Shaping a minibinder against thiamine-phosphate synthase

The chemical problem at this site was to cover a greasy surface with charges set in and around it. The target was thiamine-phosphate synthase, an enzyme of vitamin B1 biosynthesis, from a bacterium of the Terrabacteria group, and the binder was a helical protein of 74 residues. Every structure described here, and every gain, loss or absence of change, was computed rather than measured.

Target sequence: MDIQHLNSGIYFILPPDLPTDALLALARAALAGGVGMLQYREKSKHTRRMLEEVTRLLEHTRPAGVPLIVNDRVDVAMACSADGVHLGQEDMPVRAARGILGPEIIIGATTPDSATLHEAEAAGASYVAIGPAFASPTKPEKPVAGIDAIRRTVREATVPVCAIGGICAENLPVLVGEGVALYAVISGISAARDPETAARELVRIASGEQPIA

Starting binder: SEEVRDRIRRIVRLAAISGNPPVLEVLAEKLAALARENGVSEEELARIFEEEGEGFDEEERAIARNLYEEVRRS

Predicted starting complex, target first:
Amino acid sequence: MDIQHLNSGIYFILPPDLPTDALLALARAALAGGVGMLQYREKSKHTRRMLEEVTRLLEHTRPAGVPLIVNDRVDVAMACSADGVHLGQEDMPVRAARGILGPEIIIGATTPDSATLHEAEAAGASYVAIGPAFASPTKPEKPVAGIDAIRRTVREATVPVCAIGGICAENLPVLVGEGVALYAVISGISAARDPETAARELVRIASGEQPIA
Amino acid sequence: SEEVRDRIRRIVRLAAISGNPPVLEVLAEKLAALARENGVSEEELARIFEEEGEGFDEEERAIARNLYEEVRRS
């Protein structure tokens, strides 16, 4: 899957702990709104449920031409033939995941600084993520990496850069035009009264000043 | 083909590392289907499991053995 030819720059992170039917409805709404990539991010569900949900999500994402990324769980991703994985610093190393998943699978990596960025790129990451871009409504006391860290990462990266953390329709314009390829959004879509319309608005904002590179 | 054999090797390695029973059930089905669809003989499949197992610890090797038997039964 070529991450440089996505439908849009909006990367929707599905909120955890929803009932399966609510999760699928939210995914369908986001897809109808034109999101370019989708992440399945569960921390507490039983693995059997994760396998079911990823399989059912793929039934919607594949016809839409939207990659489905599984957070953390390389084994679930392989079992379901998901389009990729996203790995944090405490997860399987990128190089190991690349060896297991092969050359065509998308591997995203959280990279808090220049050293982790270069390590992830050398190990075969398809994209890197940096954040939080803005303060989180749910964790307002958490340190913010901020716009300067995102700009630095864009300057140094040789792969697409994803900005994550606190992104919504009101602040997304601040990031547009900075060379960011992906804008990861959670509550800006999931908590909206109309998630499809919210996704469509974010897609429009992201596309107004920045080519999907 | 060599691509199919590489896919089988990668699934075996991940299965041993994962050890998660629901995942192993799905990976066994995936391996069985992959082998049947591509004409991978029982001898070739056994060789792949044997070769990958050389790098496994005892727990991983036990997982791989159970996976192999599951694949053979299907």

On the target, L51, V74, M78, A79 and I100 offered nonpolar surface, while R48, R73 and D75 supplied charge. The binder's first helix laid I11 against the target's M78 and L14 across V74, D75, M78 and I100, with hydrogen bonds from R10 to the backbone of I100 and from S18 to D75. In the following loop, binder N20 hydrogen-bonded to target T47. The second helix contributed P22, V23, E25, V26, L27 and K30, spanning the target from R48 to S81. Each mutant was built on the baseline, the best design up to that point, and compared with it.

Mutant 1. R13K left predicted binding essentially unchanged. The arginine, in the binder's first helix, had only grazed the target's G99 and I100, and the lysine made no lasting contact. Exchanging one long, positive side chain for another at the rim apparently mattered little, and the starting design remained the baseline.

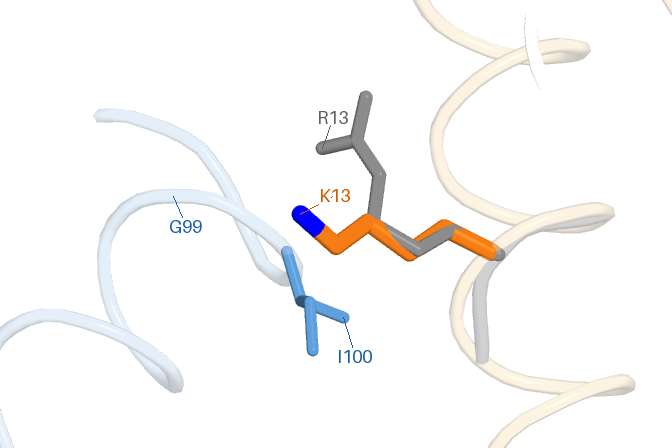
R13K near the target's G99 and I100, with the old side chain in gray, the new one in orange and the target's residues in blue. The close-ups each come from a single predicted structure, whose polar contacts are dashed; only those that persist from model to model count as bonds in the text.

Mutant 2. With N20Y and L27E together, the binder was far less likely to bind, by the model. The loop asparagine had hydrogen-bonded to target T47, and the leucine in the second helix had rested on target M78 and A79. The mutant could not be placed reliably, so its new contacts were unknown. A bulky ring might have crowded the loop, and a carboxylate would be costly to bury against nonpolar residues, but the two effects could not be separated.

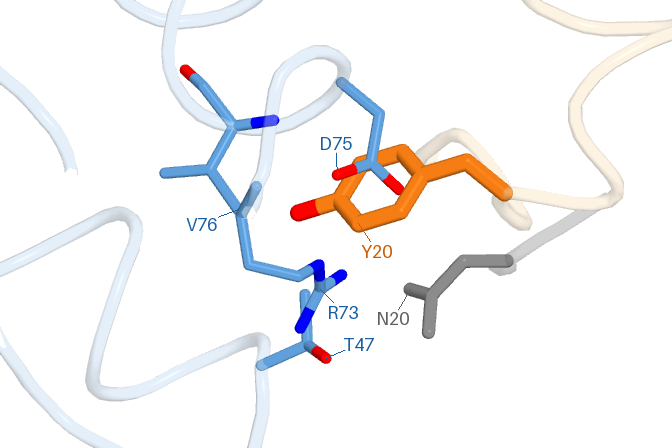
N20Y, laid onto the earlier design's pose, with the target's T47, R73, D75 and V76.

Mutant 3. Pairing R10F with L27D was predicted to weaken binding severely. Again no dependable arrangement of the complex emerged. Phenylalanine could not reproduce the arginine's hydrogen bond to the backbone of target I100, and aspartate brought a charge to where leucine had covered target M78 and A79. An acid at binder position 27 was a shared suspect with the previous mutant, though neither tested it alone.

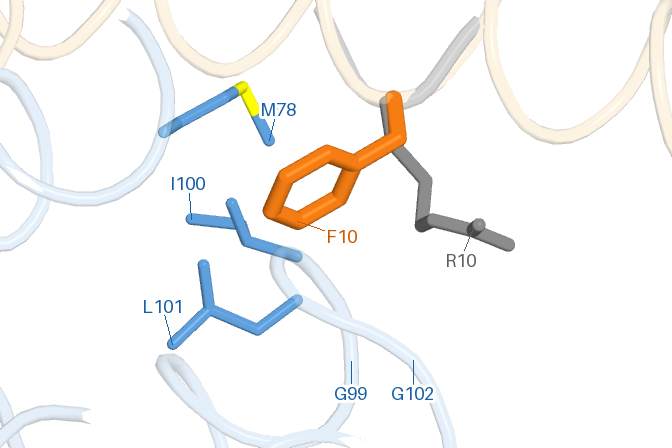
R10F, laid onto the earlier design's pose, with the target's M78, G99, I100, L101 and G102.

Mutant 4. The predicted effect of V23R was strongly negative. This valine, early in the second helix, had nestled against the target's L51 and D75, and with arginine the model found no convincing way to dock the binder. One might have expected a salt bridge to D75, but the target's R48 and R73 were also nearby. A long, positive side chain probably suited neither the space nor those neighbors.

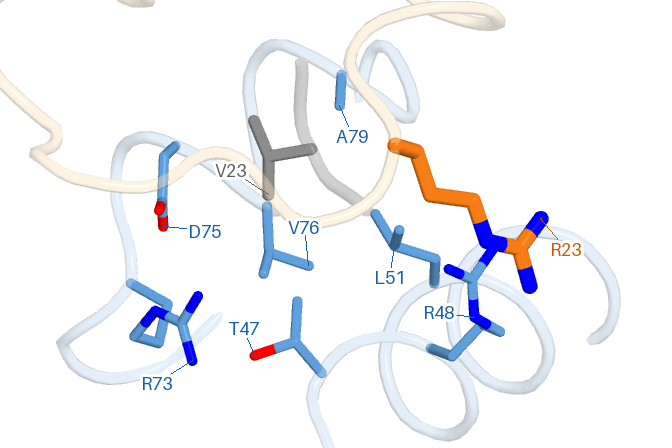
V23R, laid onto the earlier design's pose, with the target's T47, R48, L51, R73, D75, V76 and A79.

Mutant 5. I17T sharply reduced predicted binding. The isoleucine in the first helix had merely brushed target I100, and the threonine held no consistent contact. So small a change at the interface did not explain so large a drop. Perhaps the isoleucine sheltered the nonpolar patch or supported the binder's own fold in a way that a smaller, polar residue could not.

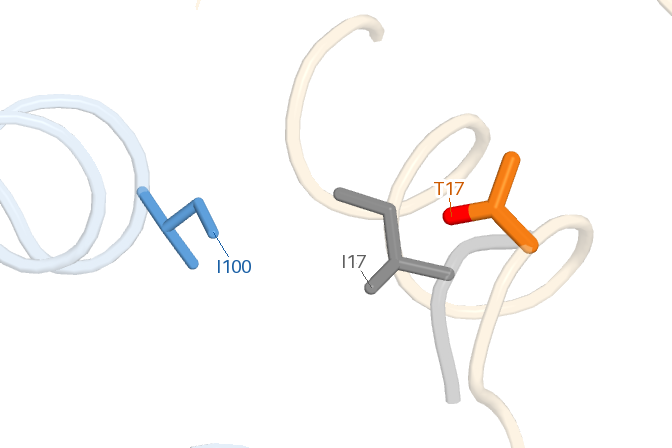
I17T beside the target's I100.

Mutant 6. The combination of R10L and V26M was expected to hurt a great deal. Leucine at binder position 10 lay against target G99 and I100 but gave up the arginine's backbone hydrogen bond. Methionine at position 26 kept the valine's contact with target A79 and reached L51 and C80, while binder R7 gained a hydrogen bond to the backbone of target L101. More touching therefore did not mean a better prediction. The lost hydrogen bond or the extra bulk could have been responsible.

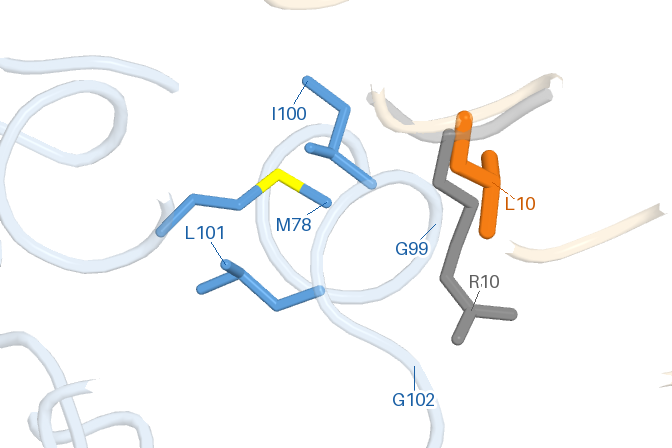
R10L with the target's M78, G99, I100, L101 and G102.

Mutant 7. For R10N with I11W, predicted binding was greatly reduced. The model gave no trustworthy placement to compare with the old one, in which binder R10 met target I100 and binder I11 met target M78. Asparagine may have been too short to reach the backbone, and tryptophan too large for the isoleucine's space. Every replacement of R10 had come with a second mutation, so the arginine's own importance stayed unresolved.

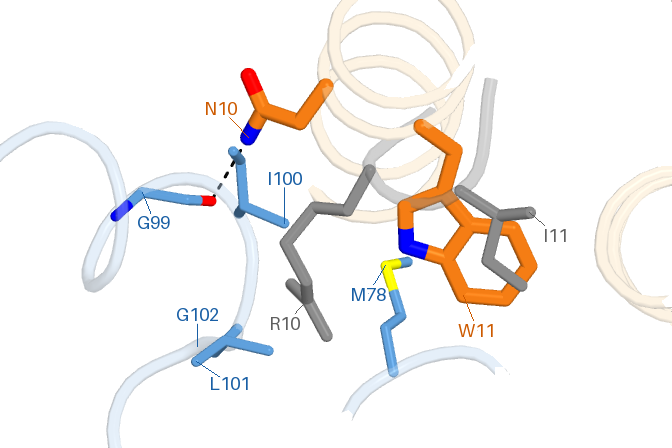
R10N and I11W with the target's M78, G99, I100, L101 and G102.

Mutant 8. I11L, by the model, made the binder much less likely to bind. Leucine still touched target M78, as isoleucine had, but binder L14 lost contact with target V74, and binder L27 lost M78. The two isomers differ only in where they branch, which suggested that the shape at position 11 helped seat the neighboring side chains of both helices.

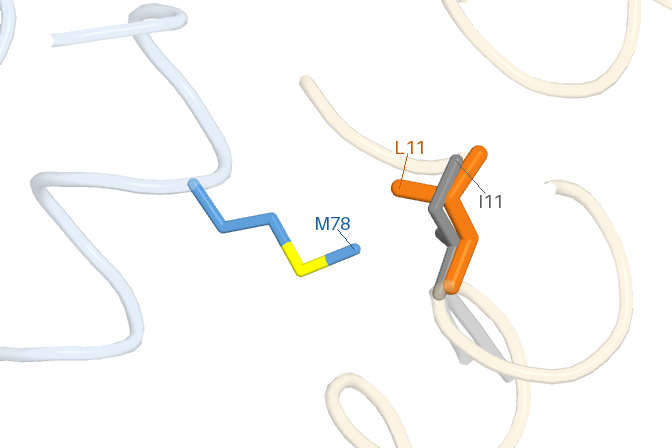
I11L against the target's M78.

Mutant 9. Reversing a charge with E25K was predicted to weaken binding substantially. The glutamate in the second helix had formed a salt bridge with target R48, whereas the lysine settled on no target residue. The mutation both removed an attraction and brought a positive charge toward the arginine, and this mutant alone could not say which mattered. The starting design was still the baseline.

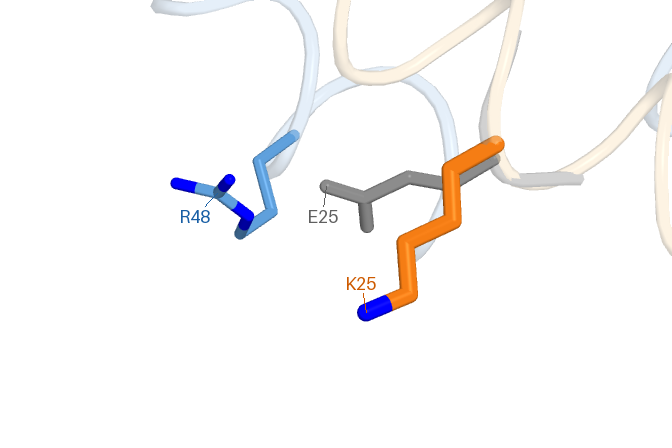
E25K near the target's R48.

Mutant 10. L67F improved predicted binding. Position 67 lay in the binder's fourth helix, and neither leucine nor phenylalanine made sustained contact with the target. Elsewhere, binder R13 gained a hydrogen bond to the backbone of target G99. The larger ring may have adjusted the packing of the binder's helices and so the presentation of its binding face, though the contacts did not establish this. The mutant became the new baseline.

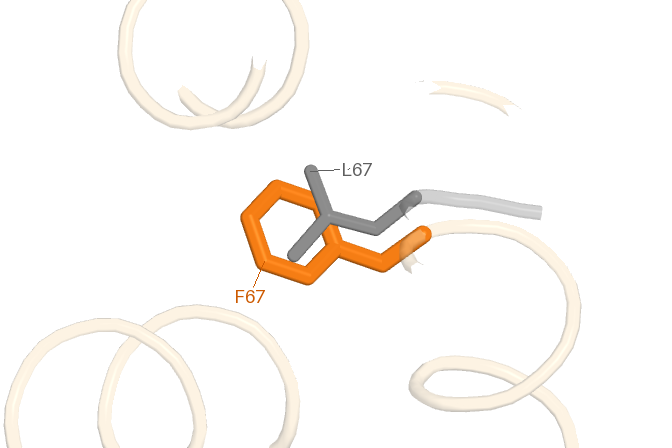
L67F, with no target residue close enough to be drawn.

Mutant 11. The predicted effect of L14I together with E25R was negative. Isoleucine covered the same target residues as leucine had, V74, D75, M78 and I100, and binder V23 picked up a contact with target L51 that the current baseline lacked. At position 25, however, the salt bridge gave way to an arginine sitting near the target's own R48. Repulsion was a plausible cause, in keeping with E25K, although the altered branching at position 14 could also have contributed. Neither mutation was kept.

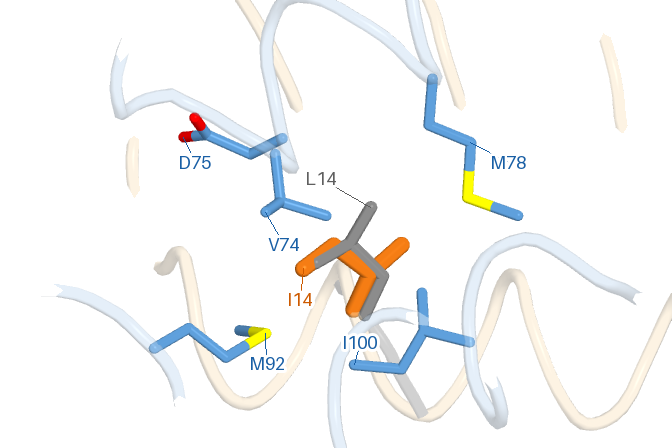
L14I with the target's V74, D75, M78, M92 and I100.

Mutant 12. Together, L14M and N20D were predicted to strengthen binding. The flexible methionine preserved the leucine's contacts with target V74, D75, M78 and I100. The aspartate kept the asparagine's hydrogen bond and close fit to target T47 and added a salt bridge to R73, although it also lay near the negative D75. That bridge offered an appealing explanation, but neither mutation was tested alone, so the credit belonged to the pair. Both joined L67F in the baseline.

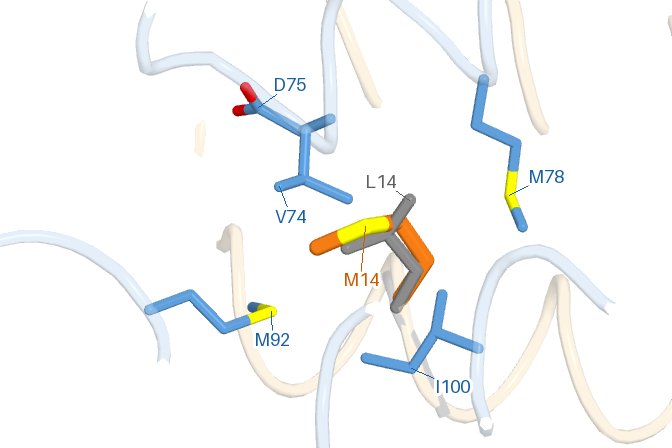
L14M with the target's V74, D75, M78, M92 and I100.

Mutant 13. L27A was expected to hurt binding badly. Alanine fell short of target M78 and A79, which leucine had covered, and binder M14 lost its contact with target V74. A new hydrogen bond from binder K30 to the backbone of M78 did not make up the difference. This mutant isolated position 27 and suggested a need for nonpolar bulk there, consistent with the earlier mutants carrying acids. The baseline kept its leucine.

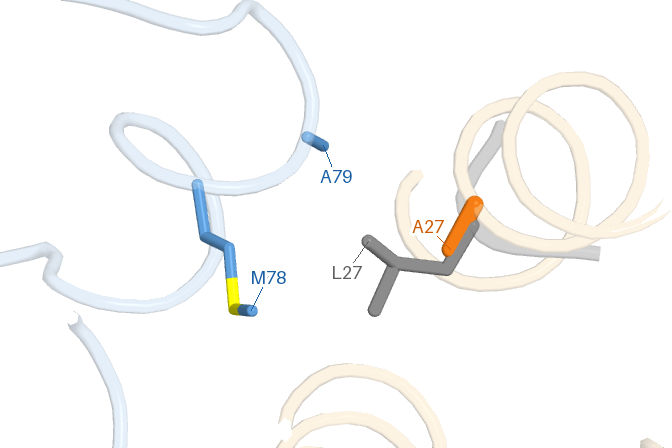
L27A opposite the target's M78 and A79.

Mutant 14. With M14V, the binder was less likely to bind, by the model. Valine still met the target's D75, M78 and I100 but no longer reached V74. The shorter side chain presumably left part of this patch unfilled, and methionine was retained.

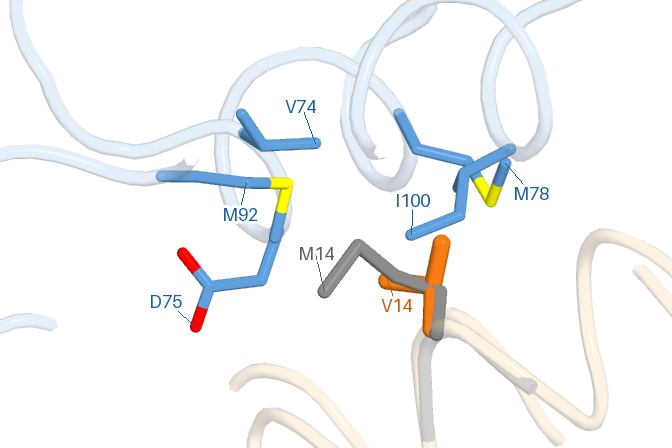
M14V with the target's V74, D75, M78, M92 and I100.

Mutant 15. After E25L, predicted binding was about the same. The salt bridge to target R48 disappeared, and leucine found no stable partner on the target. The bridge thus seemed dispensable in this baseline, which suggested that the earlier lysine and arginine mutants had suffered more from an added positive charge than from a missing negative one. The baseline kept E25.

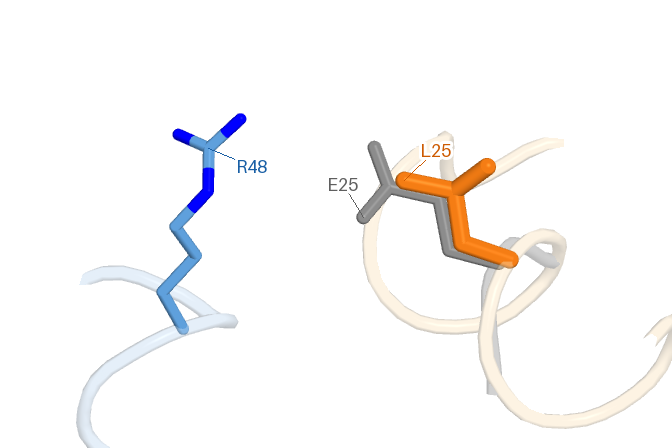
E25L near the target's R48.

The best design overall was mutant 12, carrying L14M, N20D and L67F. It was far more likely to bind than the starting design, by the model, and its interface was predicted with confidence.

Final binder: SEEVRDRIRRIVRMAAISGDPPVLEVLAEKLAALARENGVSEEELARIFEEEGEGFDEEERAIARNFYEEVRRS

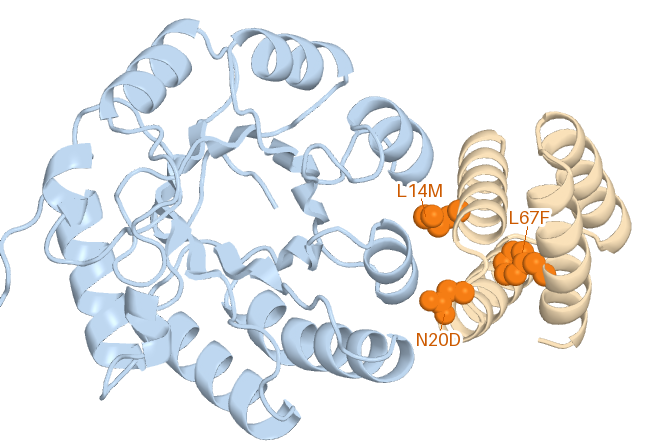
The whole final complex, with the target in pale blue, the binder in pale orange and the side chains that differ from the start as orange spheres.

What the predictions favored against this target was a closely fitted nonpolar center. That meant isoleucine rather than leucine at binder position 11, a long side chain such as methionine at 14 reaching target V74, and leucine at 27 over target M78 and A79. They also favored keeping isoleucine at 17 and a compact valine at 23, and placing phenylalanine at 67, away from the interface. Around that center, the preferred design had binder S18 and K30 hydrogen-bonded to target D75 and S81, and binder D20 engaging target T47 and R73, a feature supported only in combination with M14. Binder R10 and V26 were reasonable to keep, though neither was tested alone.

The predictions tolerated lysine at binder position 13 and either glutamate or leucine at 25. They argued against positive charge at 23 or 25, near the target's arginines, against shortening the side chains at 14 and 27, and, less directly, against an acid at 27 on the nonpolar patch.